# A nanobody against the helical face of a LigA subunit domain

This site posed a problem of mixed chemistry: aromatic and aliphatic side chains lay among charged and polar ones, so a binder had to cover oily surface without stranding groups that need water or a hydrogen-bond partner. The target was an extradiol ring-cleavage dioxygenase LigAB LigA subunit domain-containing protein from Alphaproteobacteria, and the binder was a 121-residue nanobody. All structures and binding effects here came from a prediction model's assessment of the interface, not from measurement.

Target sequence: MTDYWLNKLIFELQGPDGKDQWSNDRANVIARYPLLPEVKEALLQDDIGTLLPLMNPYLMRFFLLLLGHDDQQSIALLEKFQTDNDRERLNG

Starting nanobody: DVQLQESGGGSVQAGGSLTLSCTASGLTDNEHWFGWYRQAPGKERELIATIDESGSDMYKDSVQGRFIITRDNTGDNTKSTVTLQMNRLKPEDTAVYYCNTPEDDDDDDTWGQGTRVTVSS

Co-folded model of the target and the binder:
């Protein structure tokens, strides 16, 4: 189940200033939105395992790039996330 | 394979409206998300609107209240039409607009040609 305010936060970081805001002033970006406490903590800790299941799939790659992964690393992380999700469903 | 074709672009004056269409085929079910991106000259491609399988939409603030994404799954579950209604257009909305689905796994080569929108002041 996606989390609206998490996704809105990430959605609005797209653009020329967003990456700099995240790099330099993450706590203030987080404070702009009514995030659940566990989501705030995951964002502060780069806890992608907690965050990716809550994300709009369109934003997942952009988010990993915000965290400093390059395109190849982001694709690999998303493939692993999708494979682990599929394995859970098949293996029950 | 999923195939997507954008249409409806053109030239309008500021304040005008355009409706973009995206025809999707080769779908396996109605569980797909759809999205619109745009790329202005010299800028990175940006996601501006998404719609999930239930019809829940989300927008970037720069288009919130002016653009409306909708989907129509009234045909069989292998086809869908996704629409972007663009109102009160501004010169900064000038871009090539692309639709897609996030099931495409990776590759910048999966983008279509897009549909060009030019907004004159």
């Amino acid at each position: 189940m996606t989390d609206y305010w998490l996704n809105k936060l990430i959605f609005e970081l797209q653009g020329p200033d967003g990456k700099d805001q995240w790099s330099n002033d993450r706590a203030n970006v987080i404070a702009r939105y009514p995030l659940l406490p566990e989501v705030k903590e995951a964002l502060l800790q780069d806890d992608i395992g907690t965050l990716l299941p809550l994300m709009n799939p369109y934003l997942m790659r952009f988010f990993l790039l915000l965290l400093g992964h390059d395109d190849q690393q982001s694709i690999a992380l998303l493939e692993k996330f999708q494979t682990d999700n599929d394995r859970e469903r098949l293996n029950g | 394979d999923v195939q997507l074709q954008e249409s409806g672009g053109g030239s309008v004056q500021a304040g005008g409206s355009l409706t973009l269409s995206c025809t999707a085929s080769g779908l396996t079910d109605n569980e797909h998300w759809f999205g619109w991106y745009r790329q202005a000259p010299g800028k990175e491609r940006e996601l501006i609107a998404t719609i999930d399988e239930s019809g829940s939409d989300m927008y970037k603030d720069s288009v919130q209240g002016r653009f409306i994404i909708t989907r129509d799954n009234t045909g069989d579950n292998t086809k869908s039409t996704v629409t972007l209604q663009m109102n009160r257009l501004k010169p900064e909305d000038t871009a090539v607009y692309y639709c897609n689905t996030p099931e495409d796994d990776d590759d910048d080569d999966t983008w279509g040609q897009g549909t060009r929108v030019t907004v004159s002041s």

Numbering is sequential along each chain rather than by an antibody scheme. At the start, binder W33, G35, Y37, L47, T50, N100 and P102 surrounded target Y58, while binder residues 58 to 61 lay along the target helix carrying K8 and F11. Every swap was made in the parent, meaning the best nanobody up to that trial.

## CDR2 and the surrounding binding face

In trial 1, M58W/Y59F was predicted to impair binding severely. Binder M58 had rested against target Y4, N7 and F11, and binder Y59 had hydrogen-bonded through the backbone to K8. The variant could not be placed confidently. Phenylalanine can keep a backbone bond, so tryptophan's bulk was the likelier problem, though neither swap was tested alone.

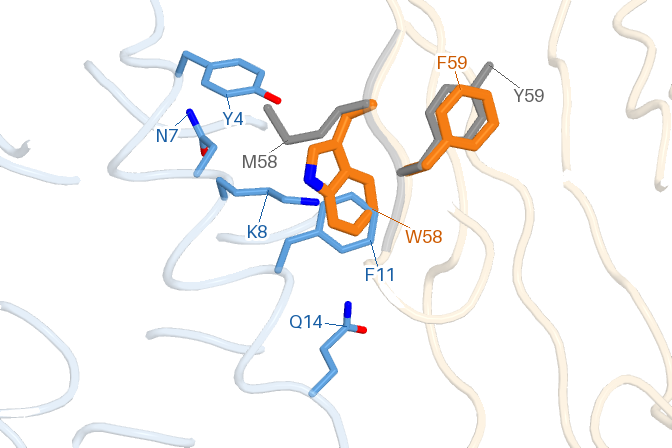
M58W/Y59F laid onto the parent's pose near target Y4, N7, K8 and F11, with old side chains gray, new ones orange and target residues blue. These views use one predicted model apiece and draw its polar contacts as dashes; the description keeps to bonds found in a majority of the models.

Trial 2, G35S/D105P, was predicted to impair binding. Binder G35 in CDR1 had made a backbone hydrogen bond to target Y58, whereas D105 in CDR3 had no steady partner. No reliable pose emerged. Serine may have crowded the tyrosine, or proline may have constrained the loop.

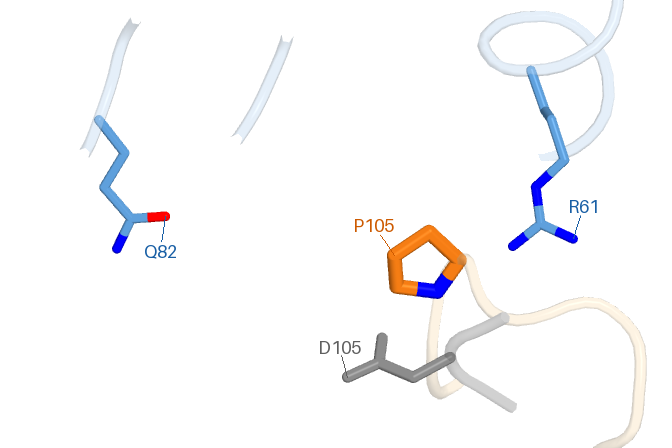
D105P with target R61 and Q82.

A large predicted loss of binding followed G35L/D106K in trial 3, again without a dependable pose. Leucine added bulk beside target Y58, and lysine put a positive charge where binder D106 had grazed the positive target R61. Either could have been responsible.

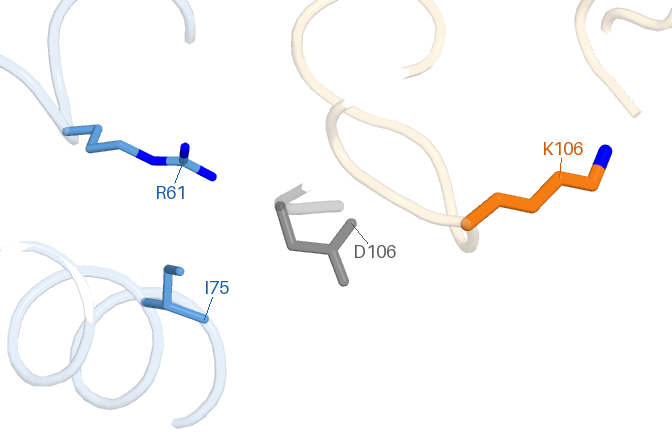
D106K laid onto the parent's pose near target R61 and I75.

T50M alone, in trial 4, was predicted to impair binding sharply. Binder T50 in CDR2 had hydrogen-bonded to target N56 while touching Y58; with methionine, the pose became uncertain. The longer side chain lacked a hydroxyl, suggesting that this spot needed something small and polar.

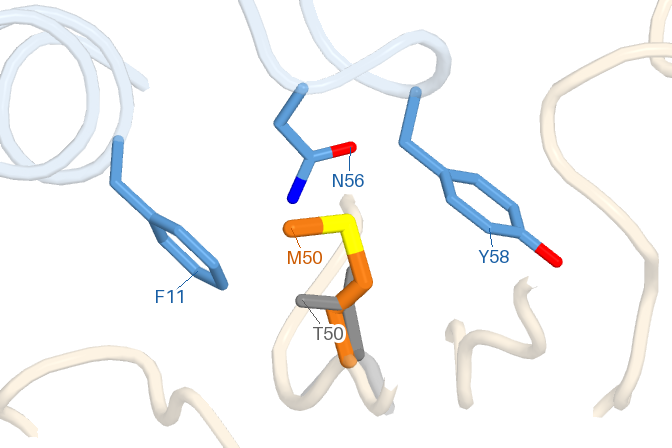
T50M laid onto the parent's pose near target F11, N56 and Y58.

Trial 5, M58L, was predicted to improve binding and became the parent. Leucine kept methionine's contacts with target Y4, N7 and F11 and added K8. Its branched, less flexible side chain probably fitted better between the aromatic rings and the lysine's hydrocarbon stem.

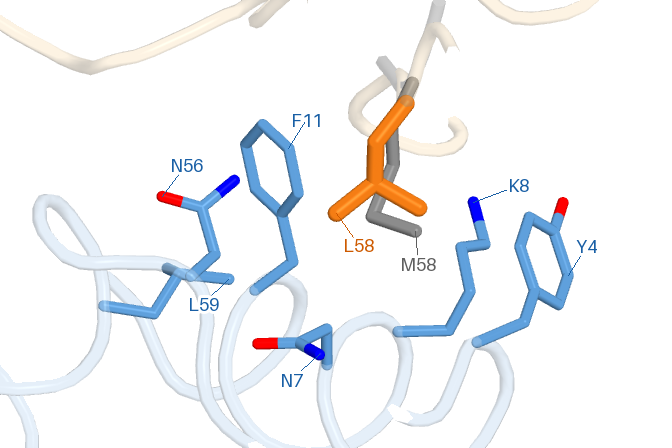
M58L among target Y4, N7, K8 and F11.

With T50N/L58I in trial 6, predicted binding fell steeply and no trustworthy pose remained. Asparagine was polar but shaped differently from the threonine that bonded to target N56. Isoleucine moved the branch closer to the backbone, possibly spoiling the fit against Y4 and F11. The two effects could not be separated.

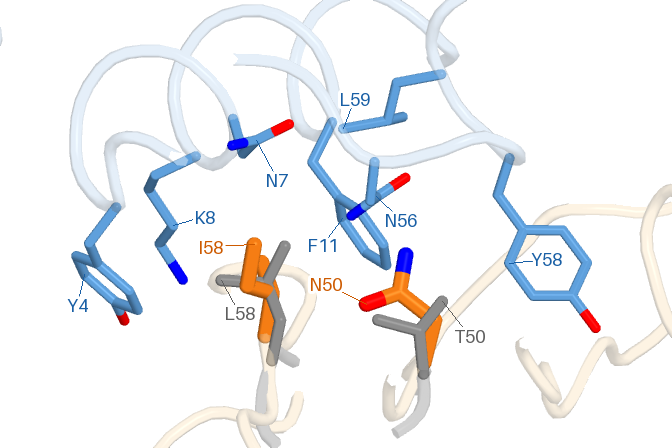
T50N/L58I with target Y4, F11, N56 and Y58.

## CDR1 and the residues around target Y58

W33Y, in trial 7, was predicted to impair binding greatly. In this parent, binder W33 lay against target T2, N56 and P57; tyrosine kept N56 and P57 but traded T2 for Y58. That modest shift hardly explained the loss, although tryptophan's broader ring may have covered the surface better.

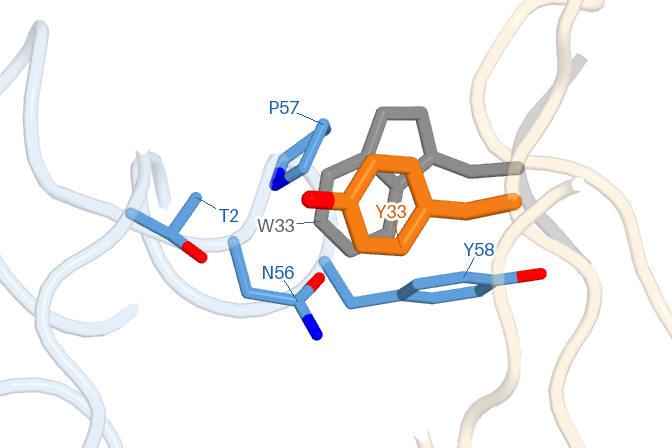
W33Y beside target T2, N56, P57 and Y58.

Trial 8 combined W33Y/G35T, and predicted binding was again far weaker. This time the variant had no convincing pose. Since W33Y was damaging alone, the trial said little about threonine in place of the glycine bonded to target Y58.

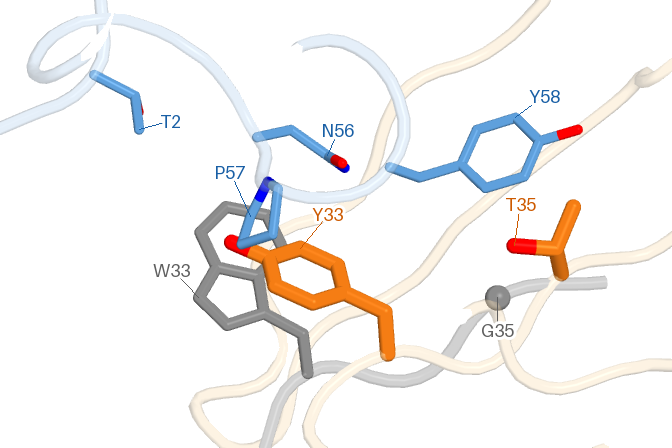
W33Y/G35T with target T2, N56, P57 and Y58.

For G35L/N100D in trial 9, the prediction was a major impairment of binding. Both binder residues had hydrogen-bonded to target Y58, N100 doing so from CDR3, and the variant's placement was unresolved. Leucine could have obstructed the ring, while aspartate replaced a hydrogen-bond-donating amide with a charge that is costly to bury.

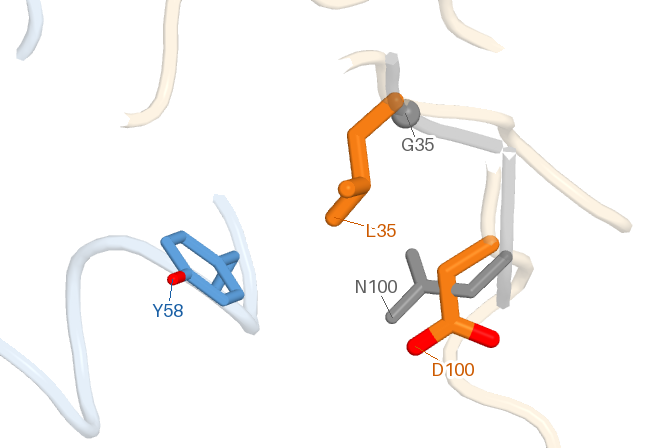
G35L/N100D around target Y58.

Trial 10, F34K/T101V, was predicted to impair binding. Both positions only brushed target Y58, before and after. Binder W33 gained a backbone bond to Y58, but binder K60 stopped packing against Q14 and binder D106 lost a salt bridge the parent made with R61. The effect seemed indirect, perhaps because position 34 normally faces the nanobody's core, where lysine fits poorly.

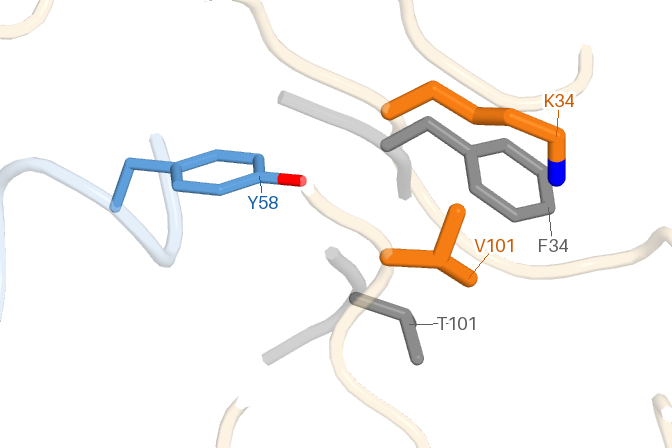
F34K/T101V near target Y58.

## CDR3 and the helices around target R61

In trial 11, P102M/D107F was predicted to improve binding substantially, and it became the parent. Binder M102 kept proline's contacts with target P57 and Y58 and added a backbone hydrogen bond to Y58, plausibly through the amide hydrogen that proline lacks. Binder D107 had lacked a steady partner, but F107 settled against target M60, R61, S74, I75 and L78, a largely nonpolar patch suited to an aromatic ring. Binder W33 and N100 also engaged Y58 further, and the salt bridge to R61 passed from binder D106 to D109. The gain belonged to the pair, since neither swap was made alone.

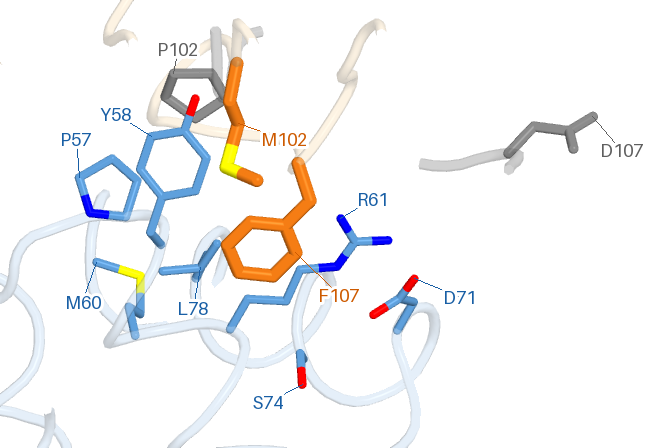
P102M/D107F with target P57, Y58, M60, R61, S74 and L78.

D108K, in trial 12, left predicted binding essentially unchanged and was not carried forward. Neither side chain held a steady target contact, so the charge probably faced solvent. Binder F107 gained a backbone bond to target R61, while binder W33 lost T2, suggesting that the T2 contact was dispensable.

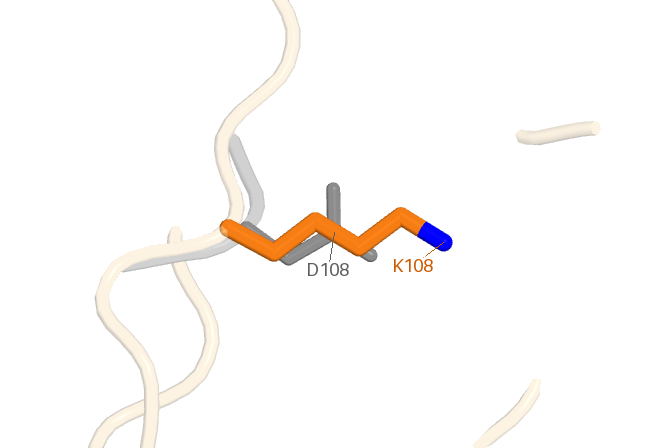
D108K, with no target residue close enough to be drawn.

Trial 13, D104Y/F107D, was predicted to impair binding heavily. Binder D104 had touched target P57, whereas tyrosine merely grazed Q82. Aspartate at 107 gave up the nonpolar patch and scarcely reached R61. Binder D109 also lost its salt bridge, and L47 its backbone bond to target Q14. This supported a role for F107, though D104Y may have contributed.

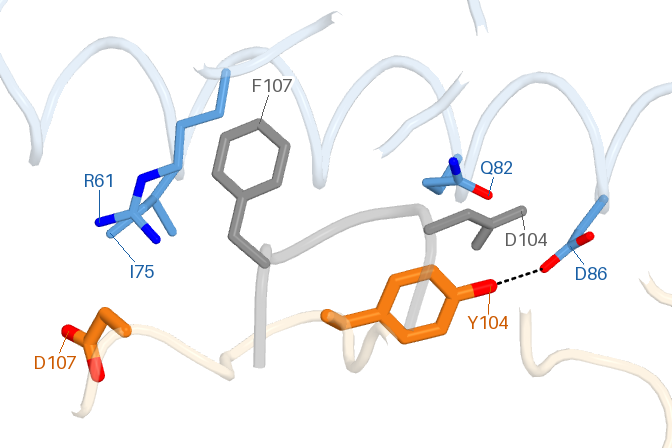
D104Y/F107D near target R61, I75 and Q82, with the old binder laid onto the new pose.

Predicted binding dropped markedly with W33Y/M102I in trial 14. Tyrosine again missed target T2. Isoleucine touched P57, Y58 and R61 but lost methionine's backbone bond to Y58. New backbone bonds from binder D104 to Q82 and F107 to R61 did not compensate, and W33Y could have accounted for much of the loss.

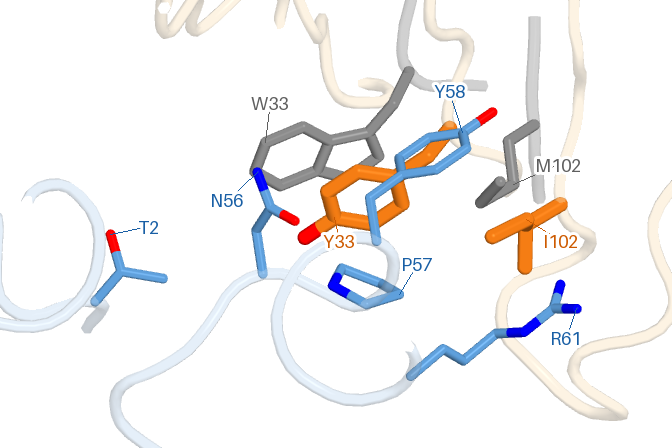
W33Y/M102I with target T2, N56, P57, Y58 and R61.

M102I/D105G, in trial 15, was predicted to impair binding. Isoleucine still touched target Y58 but lost P57 and the backbone bond, perhaps because it branches so near the main chain. Glycine gave up aspartate's faint contacts with target L78 and Q82.

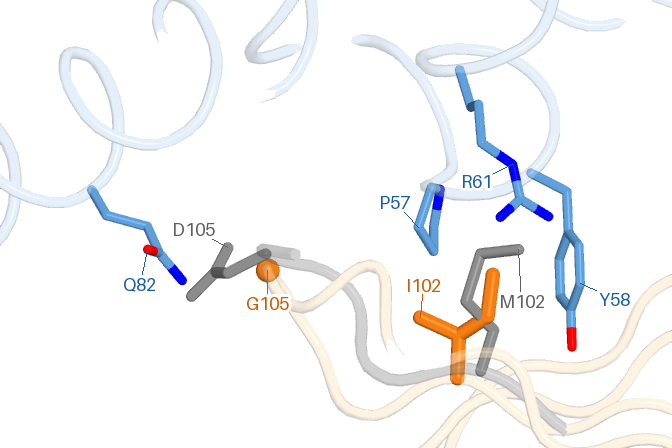
M102I/D105G near target P57, Y58, R61 and Q82.

Trial 16 isolated D105G, which was also predicted to impair binding, so the previous loss could not be pinned on M102I. Only the glancing contacts with target L78 and Q82 disappeared. They seemed too slight to explain the result; glycine may instead have loosened the loop carrying binder F107.

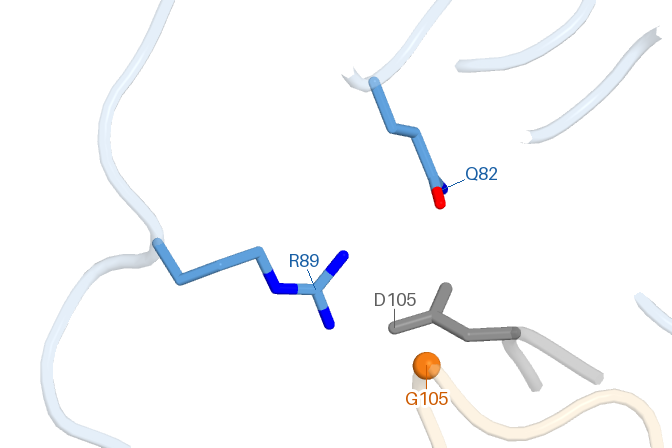
D105G with target Q82 and R89.

In trial 17, D105G/D108K likewise weakened predicted binding. Glycine just brushed target Q82, and lysine found no steady partner. Given the results for each swap alone, D105G was the probable cause.

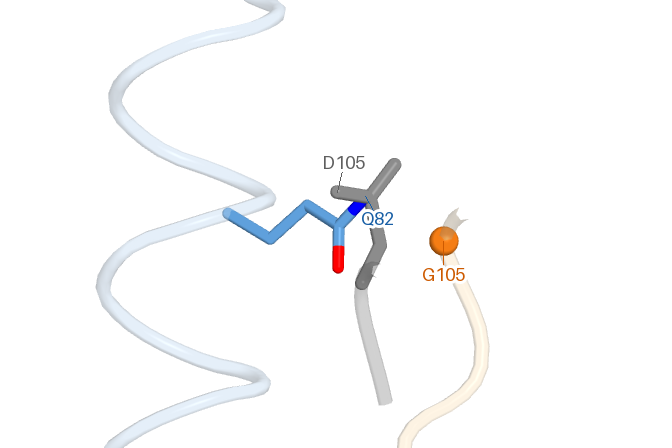
D105G near target Q82, with the old binder laid onto the new pose.

## The CDR1 strand beneath the interface

F34M, in trial 18, was predicted to impair binding. Both side chains made only marginal contact with target Y58, so the contacts offered no explanation. As in trial 10, the phenylalanine may have been needed to brace the strand carrying binder W33 and G35.

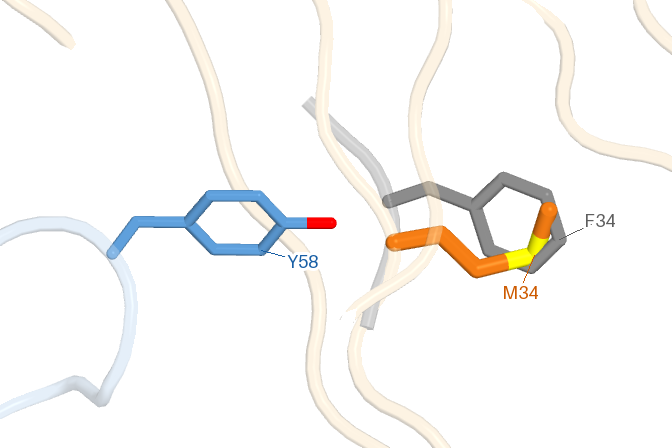
F34M near target Y58.

## What the target wants

The best design came from trial 11 and carried M58L/P102M/D107F. Its modelled interface was confident, and its predicted binding was far better than at the start.

Final nanobody: DVQLQESGGGSVQAGGSLTLSCTASGLTDNEHWFGWYRQAPGKERELIATIDESGSDLYKDSVQGRFIITRDNTGDNTKSTVTLQMNRLKPEDTAVYYCNTMEDDDFDDTWGQGTRVTVSS

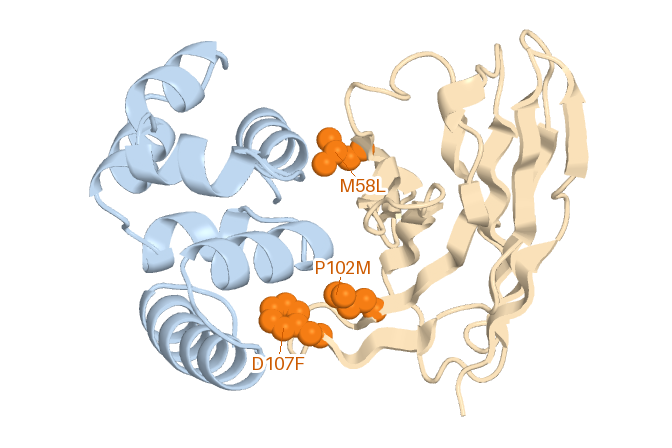
The final complex, with the target pale blue, the binder pale orange and side chains that differ from the start as orange spheres.

The predictions favored a close enclosure of target Y58 and its neighbors N56 and P57: a broad tryptophan at binder position 33, a small hydroxyl-bearing threonine at 50, and Y37 and L47 alongside. G35, N100 and M102 supplied hydrogen bonds, although none of those positions was varied alone.

On either side, they favored nonpolar cover: leucine at binder position 58 against target Y4 and F11, and phenylalanine at 107, introduced with M102, against target M60, I75 and L78. Complementary charges bordered the final interface, pairing binder K60, D61 and D109 with target E12, K8 and R61, respectively.

The predictions argued against tyrosine at binder position 33, methionine at 34 or 50, and glycine at 105. Every variant that enlarged G35 also fared worse, always with a second swap present. Only position 108 was shown to tolerate a charge reversal, and it brought no predicted gain.